Target, HTH asnC-type domain-containing protein: MDRFDIALLEALQSDSRRSMNELGEQIGLSSSACHRRIRALEDAGMIEGYAARLDPAALGLTLQAFVEISLTSQSREAMERFESAVAGFPEILECHLMAGQADYLLRVAAADLKGFDAVHRDCLARLPGVSAIRTSFAIRRIRDWRGYRLRDLPI

Starting minibinder: MSKITFELKAKNGEPVEIDIDLENEAFSISMEGMEDEEGRKEYSEIFKKARELYEKELEEYLKSQ

This is the structural model for those sequences.
């Protein structure tokens, strides 16, 4: 991966709707060279895809909650059962297996605290094998996801 | 006082902890004993009560500022 590939990735992380001509002018490549390099980055799996970033406030989803889950059992079977159920609830925006006191950390969005009652009833309370839940509400989002820093990559 | 901890007991005897940080307008709740249907149902009721408590405490705190 060379300096042109990095410049393309930086531009695409910022705005993926630019034309190949616009990208080429910015980076110092022909339109066809941009297209070939982007295709190669996609084929290599460096680019996972393209999606719009949505504003939660504009959608009325102003409450973010981080939910720590502890399971009754940390057996492979119990974890697979829990993780399979998580995949079925679109209310769960992210789920990570954690090192430490809790087994999982979930991220959930809702309109407000009253709206979270429904997420709890219809999603969180239905998750299998749960022994304990700790829910913390994010007060303010200080920094949005802005992409990876591409300078000084280990690859 | 901007940080408050409330400790409750669920009907199944398990502890419930509610942490309130009024200065940061933050709230958290933790409960054990979620293994059975009765515990899960009670958690939803306790969450509602905790939310109402938090909203009350926050209103009083903001008035005092």
């Amino acid at each position: 991966m060379d300096r042109f590939d990095i410049a393309l990735l930086e531009a695409l992380q910022s705005d993926s709707r630019r034309s190949m001509n616009e990208l080429g002018e910015q980076i110092g490549l022909s339109s066809s060279a941009c297209h070939r390099r982007i295709r190669a980055l996609e084929d290599a799996g460096m680019i996972e895809g393209y999606a719009a970033r949505l504003d939660p406030a504009a959608l009325g989803l102003t409450l973010q909650a981080f939910v720590e889950i502890s399971l009754t059992s940390q057996s492979r079977e119990a974890m697979e059962r829990f993780e399979s159920a998580v995949a079925g609830f679109p209310e769960i925006l992210e789920c990570h297996l954690m090192a430490g006191q809790a087994d999982y950390l979930l991220r959930v969005a809702a309109a407000d605290l009253k709206g979270f009652d429904a997420v709890h009833r219809d999603c969180l309370a239905r998750l299998p094998g749960v022994s304990a839940i700790r829910t913390s509400f994010a007060i303010r989002r200080i920094r949005d996801w802005r992409g990876y820093r591409l300078r000084d990559l280990p690859i | 006082m901007s940080k408050i901890t409330f400790e409750l007991k669920a009907k199944n005897g398990e502890p419930v902890e509610i942490d309130i940080d009024l200065e940061n307008e933050a709230f958290s709740i933790s409960m054990e004993g979620m293994e059975d249907e009765e515990g899960r149902k009670e958690y939803s009721e306790i969450f509602k009560k905790a939310r109402e408590l938090y909203e009350k405490e926050l209103e009083e705190y903001l008035k005092s500022q």

All structures and outcomes here come from computed models of the interface, not from measurement.

## Round 1

Q: If we swap in A26T, is the binder predicted to hold the target differently?

A: Yes, it is expected to hold on better, and becomes the baseline. The starting design has no reliable pose, whereas T26, on binder strand 3, hydrogen-bonds to the backbone of target F137 and rests against I139. Its hydroxyl may help align the strand.

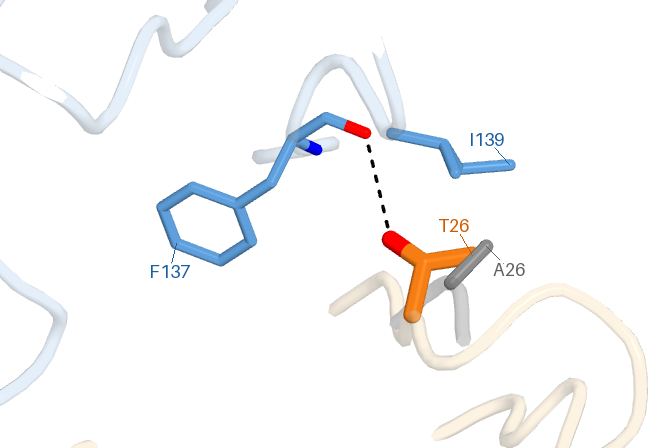
A26T beside target F137 and I139, with the old side chain gray, the new orange and target residues blue. Only one of the repeated predictions is pictured each time, with dashes for its possible hydrogen bonds; the text follows the consensus of the predictions, so the two can differ.

## Round 2

Q: Does K48Y improve predicted binding?

A: No, it makes it far worse, so the baseline stays. K48, on the binder's helix, only grazes target D117, yet with tyrosine the complex cannot be placed confidently. An aromatic ring may be too bulky here.

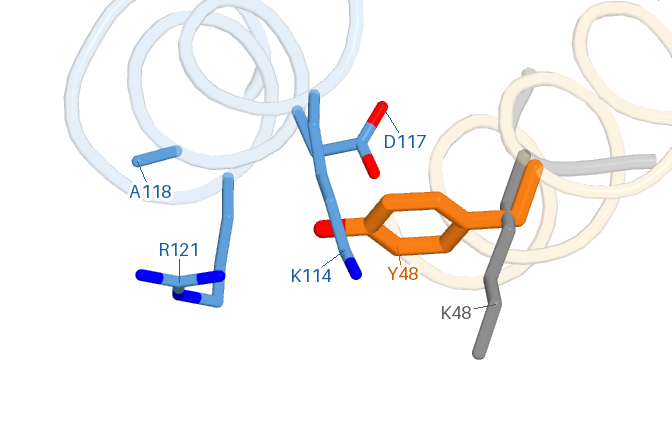
K48Y laid onto the baseline pose, near target K114, D117, A118 and R121.

## Round 3

Q: Briefly: F27Y and predicted binding?

A: Little effect, and it is not kept. Either ring lies against target L113 and F137, suggesting the hydroxyl is merely tolerated. New contacts from binder Y43 to target I133 and binder F47 to target T135 bring no clear gain.

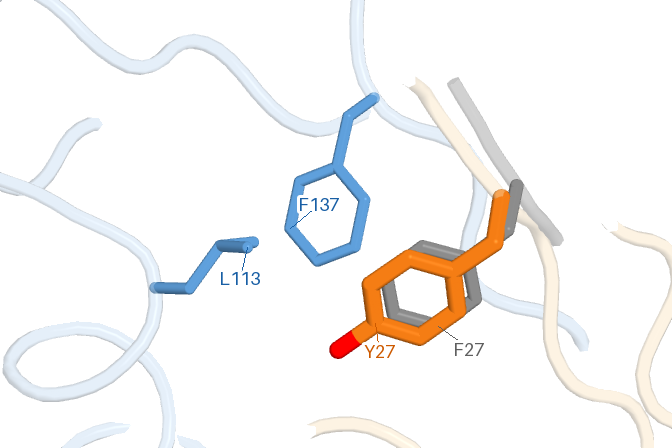
F27Y beside target L113 and F137.

## Round 4

Q: I only have budget for predicted improvements. Does F27Y+I29R+E35Q+Y43V qualify?

A: It doesn't; modelled binding falls sharply, and the set is dropped. In the baseline, binder I29 and E35 form backbone hydrogen bonds with target T135 and V130, while binder Y43 leans on target H120. The variant has no dependable pose. F27Y alone is neutral, which casts suspicion on the other mutations without singling one out.

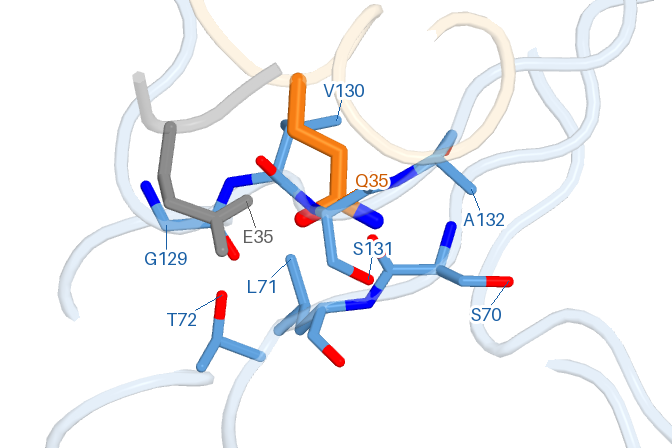
E35Q laid onto the baseline pose, near target T72, V130 and S131.

## Round 5

Q: If G33S were the only difference from the baseline, would predicted binding remain the same?

A: No, it would decrease, so glycine stays. This binder loop residue pairs its backbone with target S131; with serine, the pose becomes uncertain. The loop may need a backbone shape that glycine adopts more easily.

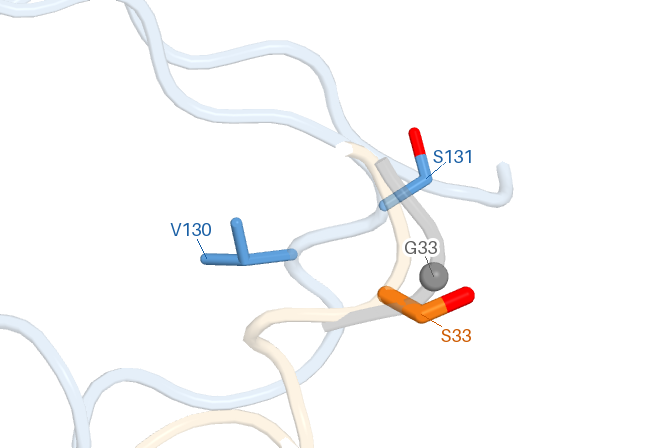
G33S laid onto the baseline pose, near target V130 and S131.

## Round 6

Q: If we swap in T26V, does the modelled hold change?

A: Yes, it is predicted to loosen, so threonine stays. Valine has a similar shape but lacks the hydroxyl that bonds to the backbone of target F137, and no reliable pose emerges. Shape alone appears insufficient.

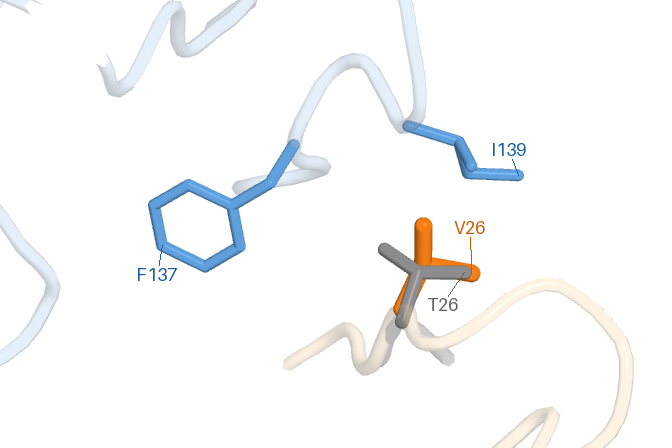
T26V laid onto the baseline pose, near target F137 and I139.

## Round 7

Q: Does N24H improve computed binding?

A: No, it's roughly neutral and is not adopted. Both residues touch target I139 from a binder loop, and an added contact between binder Y43 and target I133 makes no evident difference.

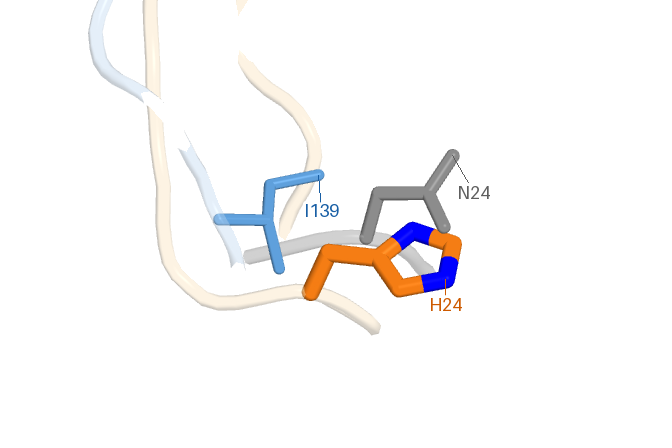
N24H beside target I139.

## Round 8

Q: Briefly: S44V and predicted binding?

A: It improves, and V44 joins the baseline. Serine on the binder's helix scarcely reaches target H120 and R121. Valine packs against R121, probably using the hydrocarbon stretch of that side chain, and binder Y43 gains contact with target I133.

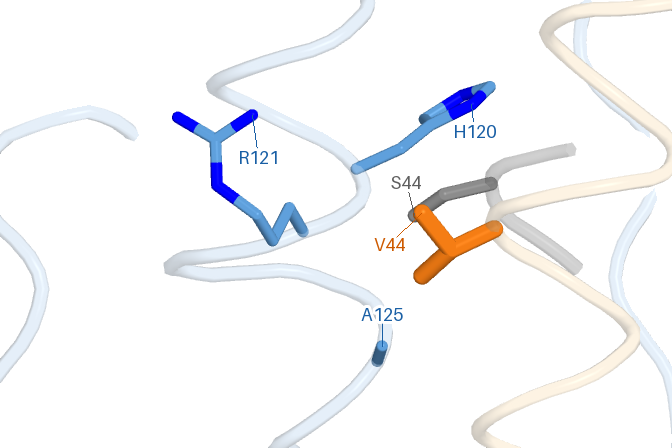
S44V beside target H120, R121 and A125.

## Round 9

Q: My budget covers only predicted gains. Does M31Q qualify?

A: It qualifies; computed binding goes up, and Q31 is kept. Both residues make the same backbone hydrogen bond from binder strand 3 to target I133, so the contacts do not explain the gain.

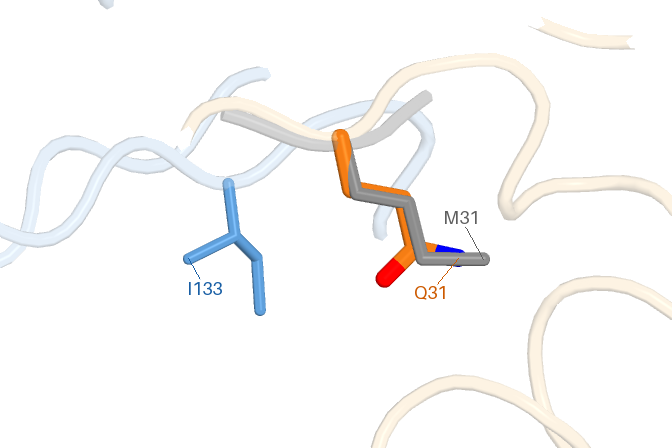
M31Q beside target I133.

## Round 10

Q: With M34Y as the only change, would predicted binding stay the same?

A: No, it would decrease, so methionine stays. Binder M34 lies along target V130, S131, A132 and I133 and pairs its backbone with S131. Tyrosine only brushes V130 and S131, perhaps because its rigid ring fits poorly. Binder E35 also loses its backbone bond to target V130, and new contacts from binder R40 and R51 do not compensate.

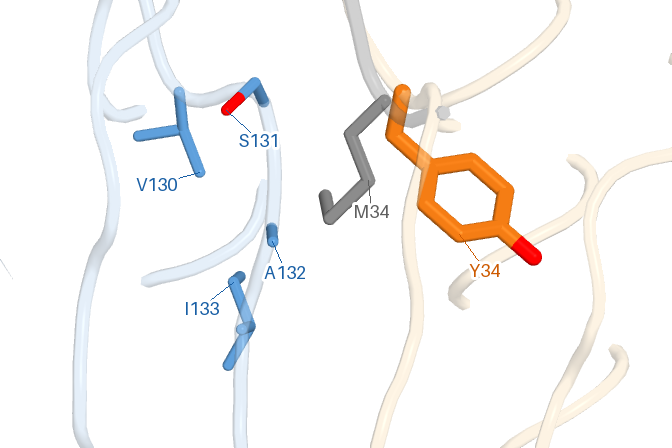
M34Y beside target V130, S131, A132 and I133.

## Round 11

Q: If we swap in E14G, does the predicted grip change?

A: Yes, it is expected to tighten, and G14 is carried forward. Neither residue, on binder strand 2, touches the target steadily. Hydrogen bonds from binder S30 to target R134 and binder E35 to target V130 even disappear, leaving the gain unexplained.

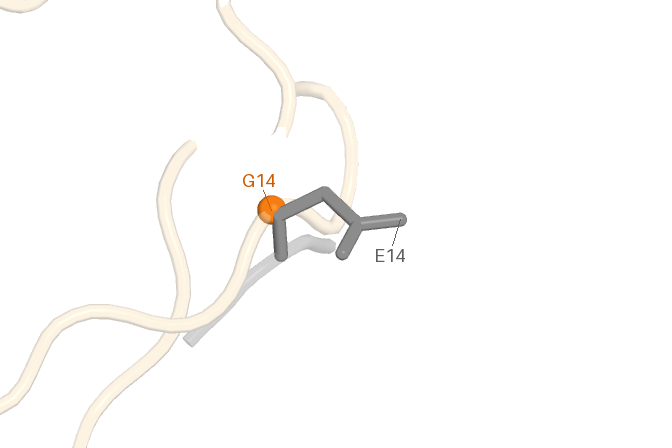
E14G, with no target residue near enough to draw.

## Round 12

Q: Does S30E improve predicted binding?

A: No, it's about neutral, and the baseline stands. Like serine, glutamate rests against target R134, forming no salt bridge despite their opposite charges. Binder S28 loses its hydrogen bond to that arginine, and binder M34 loses contact with target S131.

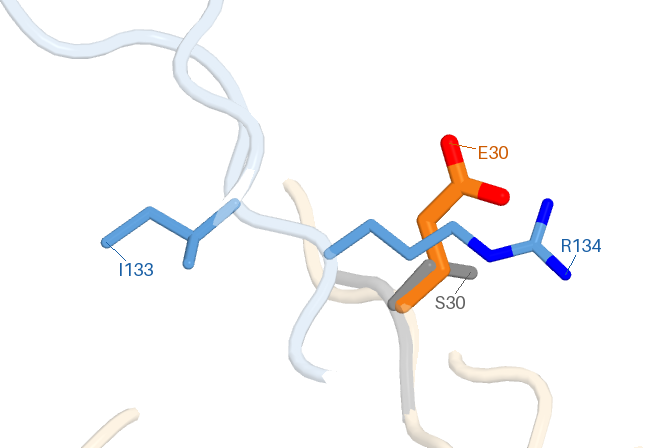
S30E beside target I133 and R134.

## Round 13

Q: Briefly: T26V on the current baseline, and modelled binding?

A: It suffers, so threonine stays. Valine touches target F137 as well as I139, but binder M34 loses contact with target V130. Here binder T26 only packs against target I139, so its earlier hydrogen bond may not fully explain the preference.

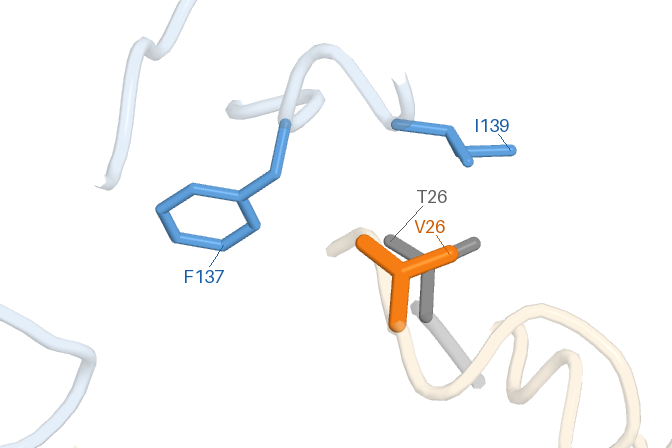
T26V beside target F137 and I139.

## Round 14

Q: I can only afford predicted improvements. Does N24L+S30E+M34L+Y54F qualify?

A: It does; computed binding rises, and all four are kept. Binder E30 now forms a salt bridge with target R134. Binder L24 and F54 preserve contacts with target I139 and L113, respectively, using less polar side chains that plausibly suit those hydrophobic partners. Binder L34 retains methionine's contacts. No single mutation can be credited, and S30E alone is neutral.

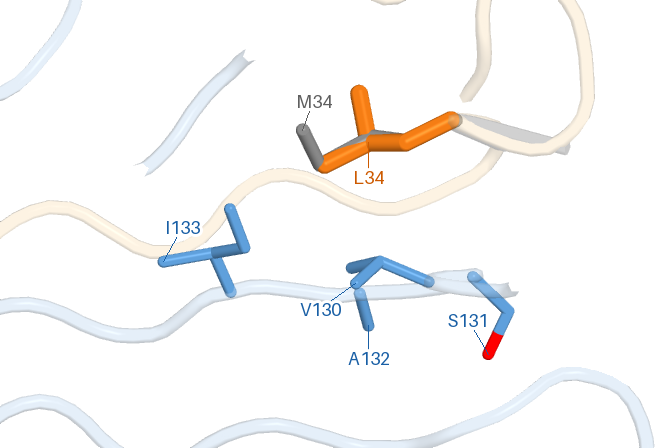
M34L beside target V130, S131, A132 and I133.

## Round 15

Q: If E17D+I29T+Y43S+K48W were the only difference, would predicted binding remain the same?

A: No, it would drop steeply, so the baseline stays. Beforehand, binder Y43 hydrogen-bonds to target H120 and packs against it and I133. Binder E17 grazes target R134, binder I29 pairs with target T135, and binder K48 touches target D117. The variant has no trustworthy pose. Removing the Y43 ring and placing an aromatic at 48 echo rounds 4 and 2, but neither is isolated here.

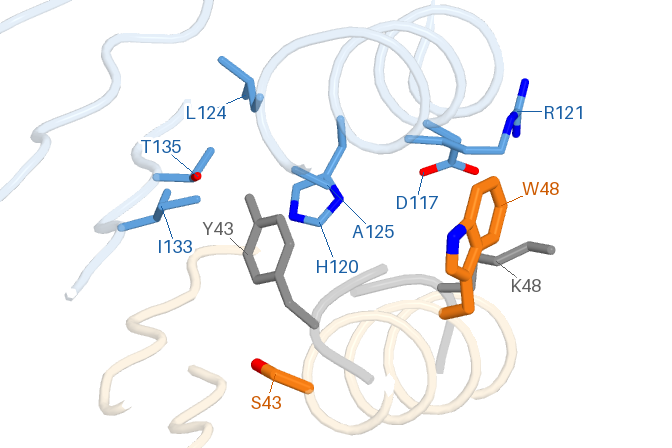
Y43S+K48W laid onto the baseline pose, near target D117, H120, R121 and I133.

## Round 16

Q: If we swap in N12E+I29V+Y61W, does the modelled hold differ?

A: Yes, it is predicted to weaken, and the set is discarded. Binder positions 12 and 61 make no steady target contact, and V29 keeps the backbone bond to target T135. Binder Y43 gains a hydrogen bond to T135 too. However, target R134 loses its salt bridge to binder D19 and its hydrogen bond to binder S28, and binder L34 leaves target V130. These losses may explain the decline, though the responsible mutation is unknown.

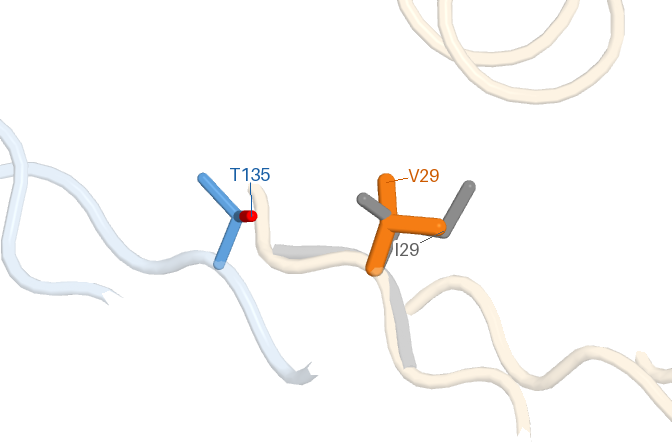
I29V beside target T135.

## Round 17

Q: Does E32K+K41E+K48E improve predicted binding?

A: Yes, and all three are kept. Binder position 32 still touches target A132, and binder position 41 has no steady contact. Binder E48 sits against the similarly charged target D117, normally unfavorable. Binder E35 trades packing against target S131 for a backbone bond to V130, but the contacts offer no clear explanation.

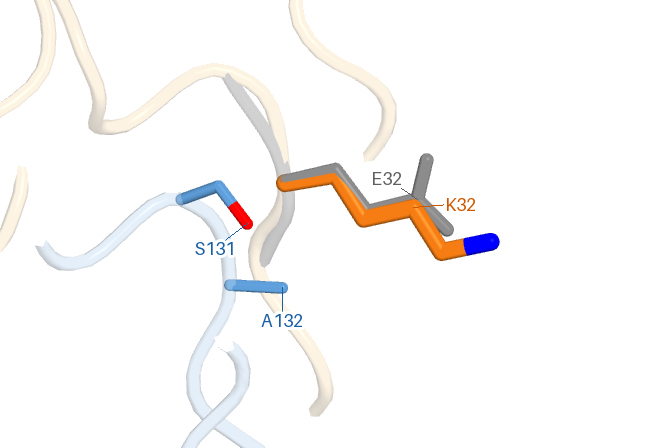
E32K beside target S131 and A132.

## The resulting design

The best design, from round 17, has a confident modelled interface and is predicted to bind far better than the start: MSKITFELKAKNGGPVEIDIDLELETFSIEQKGLEDEEGREEYVEIFEKARELFEKELEEYLKSQ

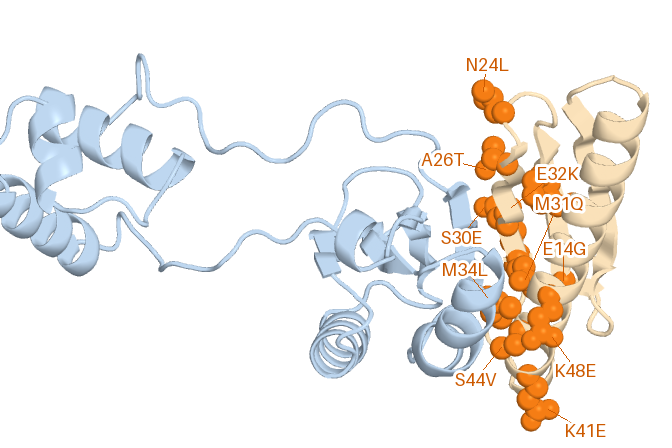
The final complex, with the target pale blue, the binder pale orange and side chains changed from the start as orange spheres.

The predictions favor a binder strand and loop whose backbone, at positions 29, 31 and 33–35, pairs with the target between V130 and T135. On the binder, they favor threonine at 26, an aromatic ring at 27, glutamine over methionine at 31, glycine at 33, and leucine or methionine at 34. Acidic or hydroxyl-bearing binder residues D19, S28 and E30 surround target R134.

On the binder's helix, valine at 44 suits target R121. Aromatic binder residues Y43, F47 and F54 cover target L113, F116, H120 and L124, while binder R40 bonds to the target backbone and binder R51 pairs with target D117.

The predictions argue against valine at binder position 26, serine at 33, and tyrosine at 34 or 48. Replacing binder I29 or shrinking Y43 also looks risky, although those mutations appear only in combinations.